The target is a PqqD family protein from Ruminococcus, with this sequence: MKLNECFIPHQIDGQAVIVPVAGTEFHGLIQGNKTLSVIAECLTRDVTEEEIVDVLCERFDGDREVIRADVAAAITRLKEIGAIDE

The starting binder is a nanobody of 123 residues: QLQLQESGPGLVKPSETLSLTCTVSGGSVESDDYRWGWIRQPPGKGLEWIGHIYYGIFSVYNPSLENRVTISVDTSKNQFSLKLSSVTAADTAVYYCARAPDGNRNPGDFDYRGQGTLVTVSS

The site has two parts. A target loop, Phe26 to Gly28, leads into a strand, Leu29 to Gly32, while helices supply the nonpolar Leu36, Ala73, Ala74, Leu78 and Ile81 and the charged Arg77 and Glu80. Numbering runs sequentially along each chain and follows no antibody scheme.

Every structure and binding effect here is computed, and none is measured. Each round edits the template, meaning the best design so far. We begin with the starting nanobody, which the model cannot place reliably on the target.

What happens with arginine in place of Tyr54 and alanine in place of Ser59, both in the binder's CDR2? The pair is predicted to diminish binding. An aromatic ring becomes a flexible, positive side chain, and a small residue loses its hydroxyl. Neither design has a dependable pose, so contacts cannot explain the loss.

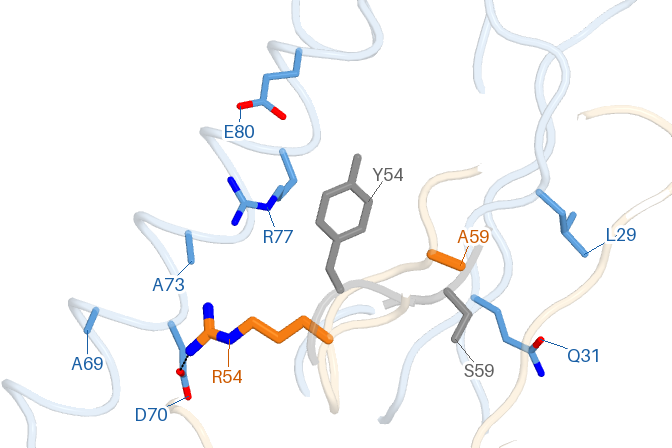
Arginine in place of Tyr54 and alanine in place of Ser59, with old side chains gray, new ones orange, and target residues including Gln31, Ala73 and Arg77 blue. The close-ups each come from a single predicted structure, whose polar contacts are dashed; a bond that most other predictions lack is treated as absent in the text.

What about arginine in place of Tyr54 alone? This too is a predicted loss, so the arginine does harm without the edit at 59. The pose remains uncertain, but we might infer that the ring is useful or that a positive charge is unwelcome here.

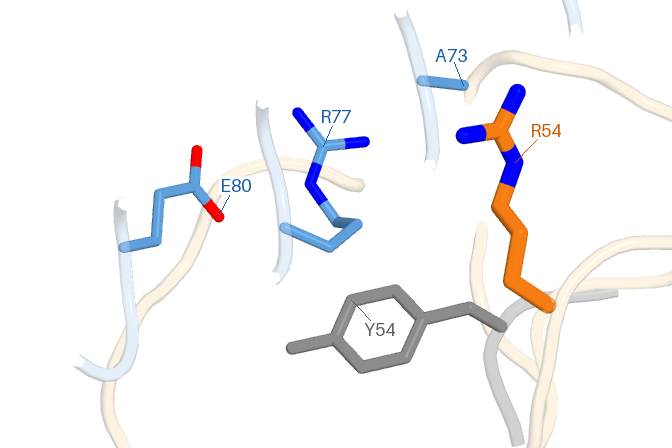
Arginine in place of Tyr54, with target Ala73, Arg77 and Glu80.

How does the binder fare with tryptophan in place of Phe58 in CDR2 and glutamine in place of Pro107 in CDR3? It underperforms in silico. The larger ring may fit poorly, or losing proline may loosen the loop. With both edits made together and no trustworthy contacts, we cannot tell.

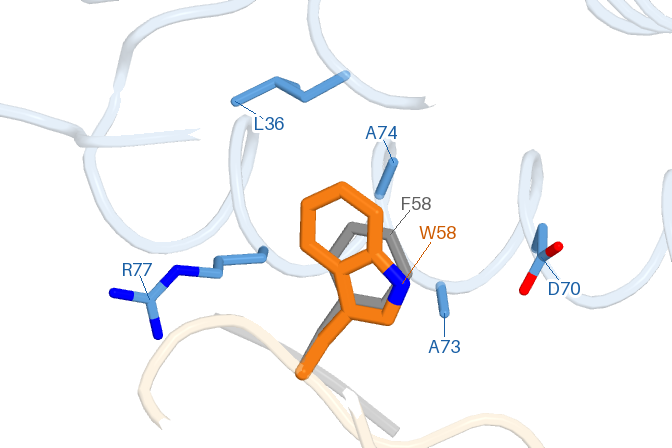
Tryptophan in place of Phe58, with the old binder laid onto the new pose and target Leu36, Ala74 and Arg77 among the residues drawn.

Suppose CDR2 takes leucine in place of Ser59 and glycine in place of Val60? The combination is expected to reduce affinity. Nonpolar bulk moves along by one position, and glycine makes the backbone more flexible. Either could matter, and the placement is still too doubtful to judge.

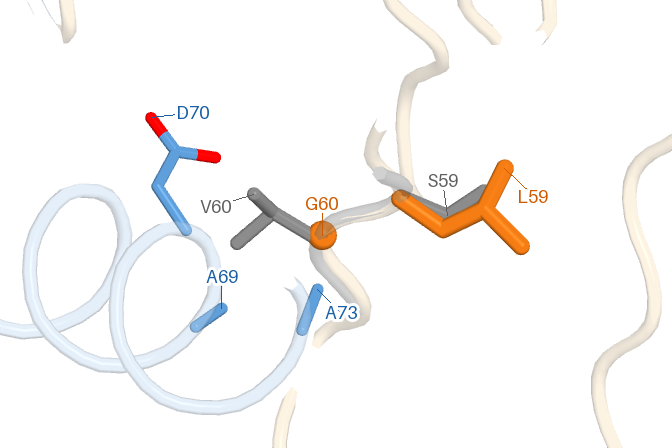
Leucine in place of Ser59 and glycine in place of Val60, with the old binder overlaid on the new pose, and target Ala69, Asp70 and Ala73.

What does glycine in place of the binder's Phe58 do? It makes binding less likely, by the model. There are no reliable contacts to compare, but removing the whole side chain plausibly costs both nonpolar surface and some of the loop's rigidity.

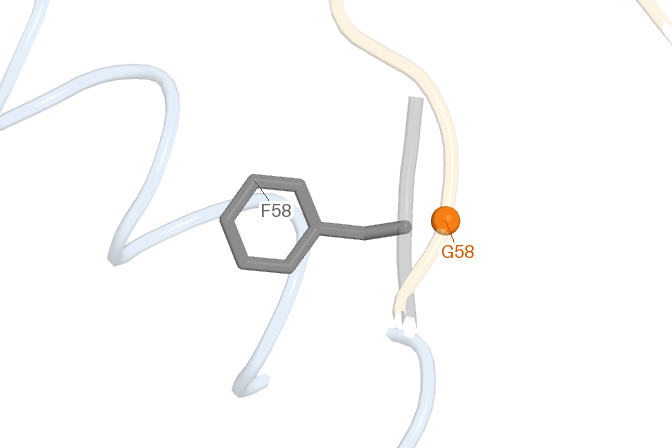
Glycine in place of Phe58, with the old binder laid onto the new pose and no target residue near enough to draw.

And next door in CDR2, histidine in place of Ile57? The result is a predicted loss, and the starting design remains the template. A branched hydrocarbon becomes a polar ring. Perhaps this position prefers nonpolar surroundings, though no settled pose is available to show it.

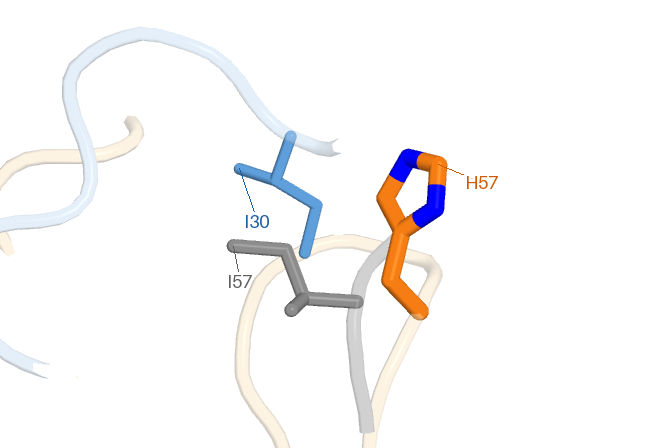
Histidine in place of Ile57, with the old binder overlaid on the new pose, and target Ile30.

What follows from alanine in place of Asp102, in CDR3? This edit is predicted to boost binding greatly, and the variant becomes the template. The binder now takes a credible pose, in which Ala102 only grazes target Arg77 and Glu80. The gain therefore probably comes from removing aspartate, whose negative charge may be repelled by Glu80 or be costly to withdraw from water.

We can also see what CDR2 does in this pose. Binder Ile57 and Phe58 rest against the target's helical residues, while Ser59 and Tyr61 form backbone hydrogen bonds with its strand.

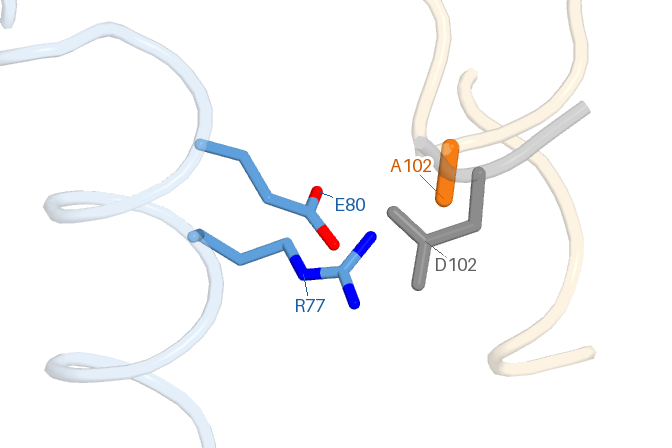
Alanine in place of Asp102, with target Arg77 and Glu80.

How does this template respond to valine in place of Ile57 and arginine in place of Ala102? Predicted binding is about the same, and neither edit is kept. Valine lies against target Ala73, Ala74 and Arg77, as isoleucine does. Arg102 reaches further than alanine, forming a salt bridge with target Glu80 but also pressing against the like-charged Arg77. Attraction and repulsion may cancel, although the valine's own effect is unknown.

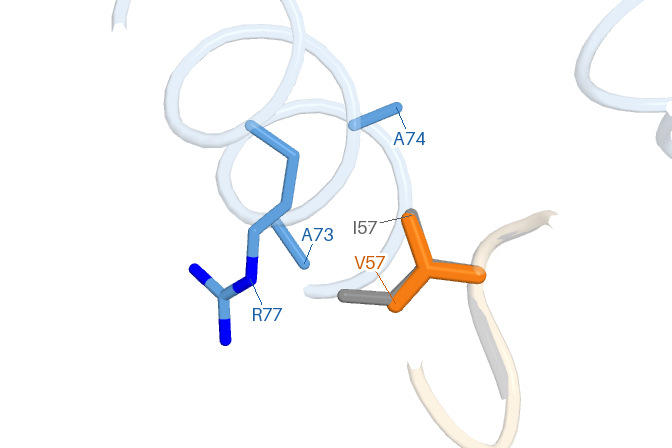
Valine in place of Ile57, with target Ala73, Ala74 and Arg77.

What of glutamine in place of Ile57 together with tyrosine in place of Phe58? This round brings a large predicted loss. In the template, Ile57 covers target Ala73, Ala74 and Arg77, and Phe58 nestles among Ile30, Leu36, Arg77 and Leu78. The variant has no reliable pose. Both edits bring polar groups to a mostly nonpolar patch, a likely problem, though we cannot blame either alone.

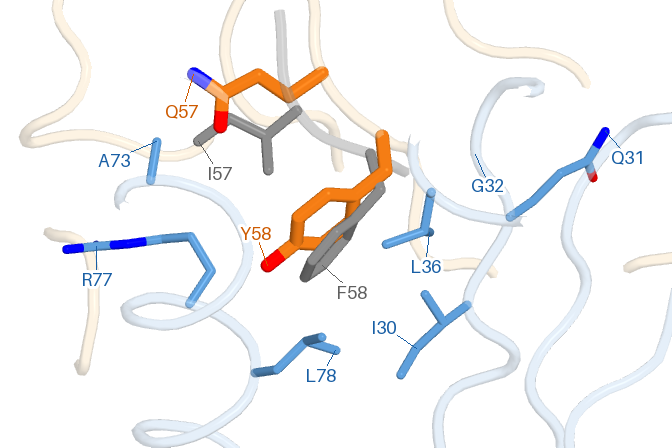
Glutamine in place of Ile57 and tyrosine in place of Phe58, laid onto the earlier design's pose, with target residues including Ile30, Leu36, Ala73 and Arg77.

Where do aspartate in place of Phe58 and arginine in place of Ser59 leave the binder? It is far less likely to bind, by the model. The pose becomes uncertain, so we can no longer count on the packing at 58 or the backbone bond from 59 to target Gln31. Burying a carboxylate among the target's Ile30, Leu36 and Leu78 should be expensive, and the long arginine may add trouble of its own.

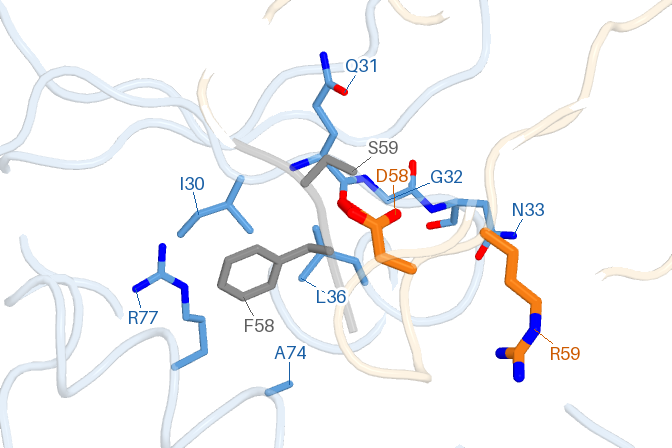
Aspartate in place of Phe58 and arginine in place of Ser59, with target residues including Ile30, Gln31, Leu36 and Arg77.

What if we have valine in place of Ser59 and, in CDR3, threonine in place of Gly103? Together they are expected to reduce affinity. Val59 keeps the backbone bond to target Gln31. Gly103 brushes target Arg77 and Glu80, whereas threonine brushes only Glu80. So small a change hardly explains the loss, though the loop may need glycine's freedom.

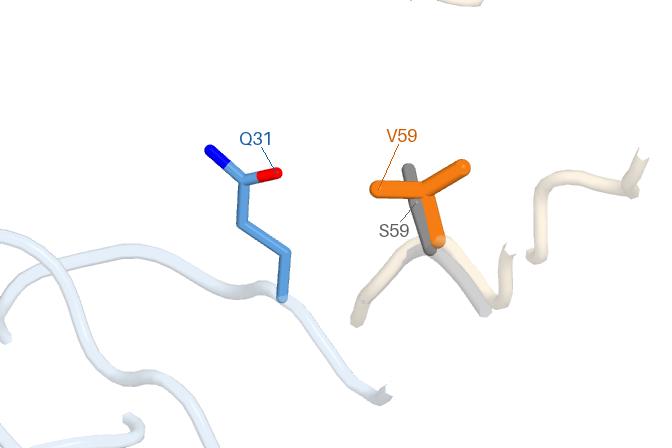
Valine in place of Ser59, with target Gln31.

How about tryptophan in place of the binder's Ala102? It underperforms badly in silico. Alanine's light contact with target Arg77 and Glu80 gives way to a complex the model cannot settle. Size alone seems an incomplete explanation, since arginine is tolerated here alongside Val57. Arginine can bend and pair with Glu80, however, while a broad, rigid ring may find no room.

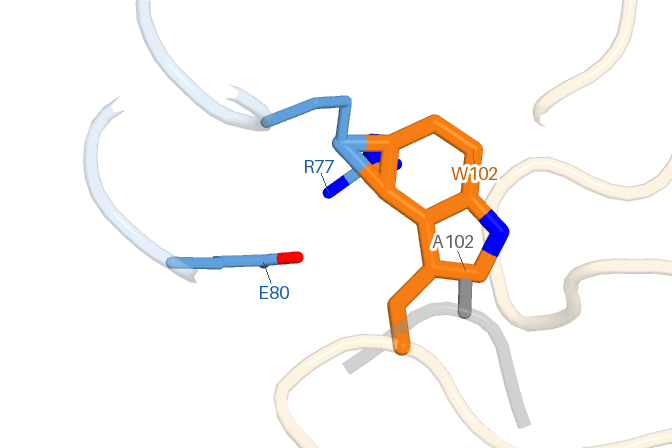
Tryptophan in place of Ala102, with target Arg77 and Glu80.

What is the effect of tryptophan in place of Tyr61, in CDR2? The edit is predicted to diminish binding sharply. Tyr61 bonds backbone to backbone with target Leu29 and leans on Gln31, but with tryptophan no dependable pose remains. The larger ring may disturb the alignment of the backbones, so one aromatic residue need not stand in for another.

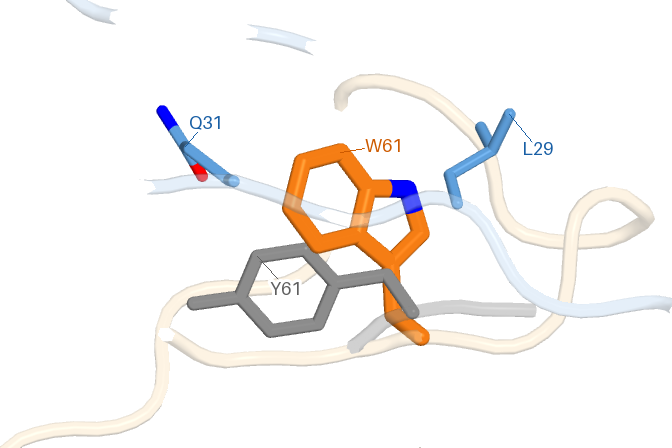
Tryptophan in place of Tyr61, with target Leu29 and Gln31.

What comes of methionine in place of Phe58 and isoleucine in place of Val60? The answer is a predicted loss. Methionine still meets target Ile30 and Arg77 but loses the ring's contacts with Leu36 and Leu78. Isoleucine keeps valine's contacts with target Phe26 and Gly28 and adds Ile30. Poorer filling at 58 is a reasonable reading, although the edits are not tested apart.

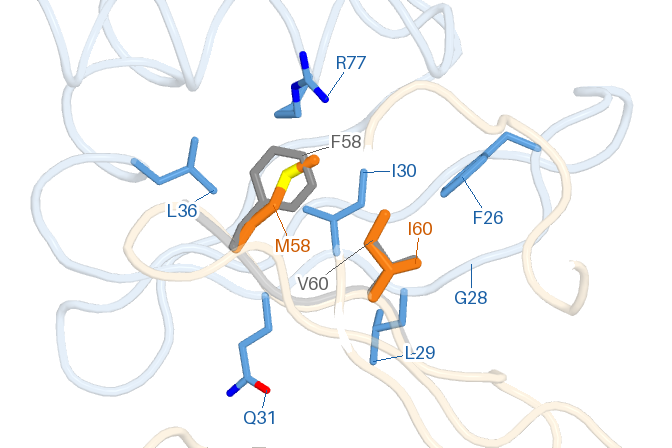
Methionine in place of Phe58 and isoleucine in place of Val60, with target residues including Phe26, Ile30, Leu36 and Arg77.

What does the model make of threonine in place of Ser59? Expected affinity is essentially unchanged, and the template keeps serine. Both residues make the same backbone hydrogen bond with target Gln31. Because that bond does not use the side chain, an extra methyl group can apparently be accommodated.

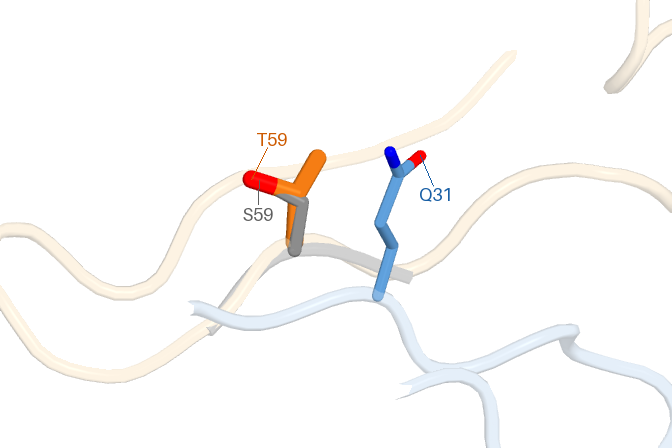
Threonine in place of Ser59, with target Gln31.

What happens with valine in place of Ile57 and, in CDR3, glutamine in place of Arg105? The variant outperforms the template in silico, and both edits are carried forward. Val57 retains the packing against target Ala73, Ala74 and Arg77. Gln105, like arginine, rests on target Glu80 and hydrogen-bonds to its backbone. These unchanged contacts do not explain the gain. Shedding a positive charge in the region of target Arg77 might help, but neither edit is tested alone.

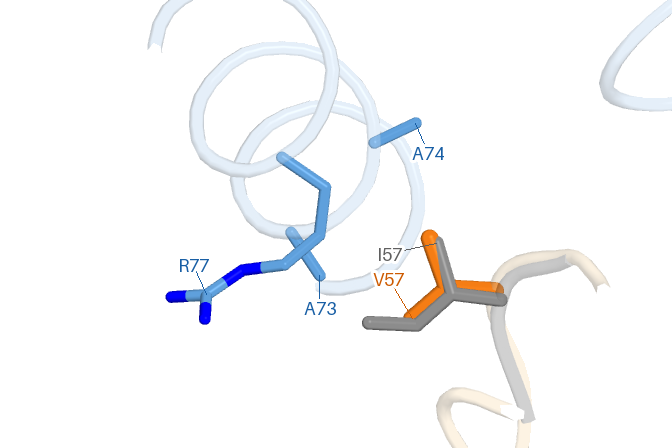
Valine in place of Ile57, shown with Ala73, Ala74 and Arg77 of the target.

That variant is the best design overall: QLQLQESGPGLVKPSETLSLTCTVSGGSVESDDYRWGWIRQPPGKGLEWIGHIYYGVFSVYNPSLENRVTISVDTSKNQFSLKLSSVTAADTAVYYCARAPAGNQNPGDFDYRGQGTLVTVSS

It carries valine in place of Ile57, alanine in place of Asp102 and glutamine in place of Arg105. By the model it is far more likely to bind than the start, and its interface is predicted with moderate confidence.

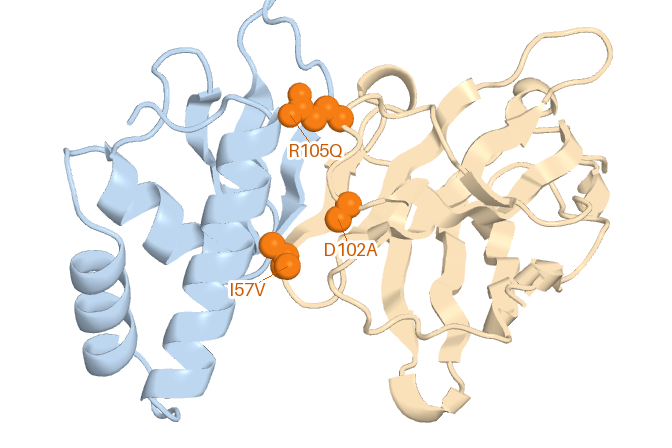
The whole final complex, with the target pale blue, the binder pale orange, and the side chains of binder Val57, Ala102 and Gln105 as orange spheres.

So what does this target want from a binder? The predictions favor an interface carried mainly by CDR2. Binder position 57 suits a branched nonpolar residue, valine or isoleucine, over target Ala73, Ala74 and Arg77. Position 58 suits phenylalanine, which reaches Ile30, Leu36, Arg77 and Leu78, and position 54 suits tyrosine against Arg77. Along the target's strand, the model favors serine or threonine at 59 and tyrosine at 61, pairing backbones with Gln31 and Leu29. Binder Val60 and the framework's Trp49 and Pro63 cover the adjoining target loop.

In CDR3, the predictions favor a small, neutral alanine at 102, whose backbone hydrogen-bonds to target Arg77 in the final design, and a polar residue such as glutamine at 105 that can reach the backbone of Glu80. They count against aspartate or tryptophan at 102, arginine at 54, histidine at 57, glycine at 58 and tryptophan at 61. On the less direct evidence of paired edits, they also favor keeping polar and charged groups off the nonpolar patch beneath binder positions 57 and 58.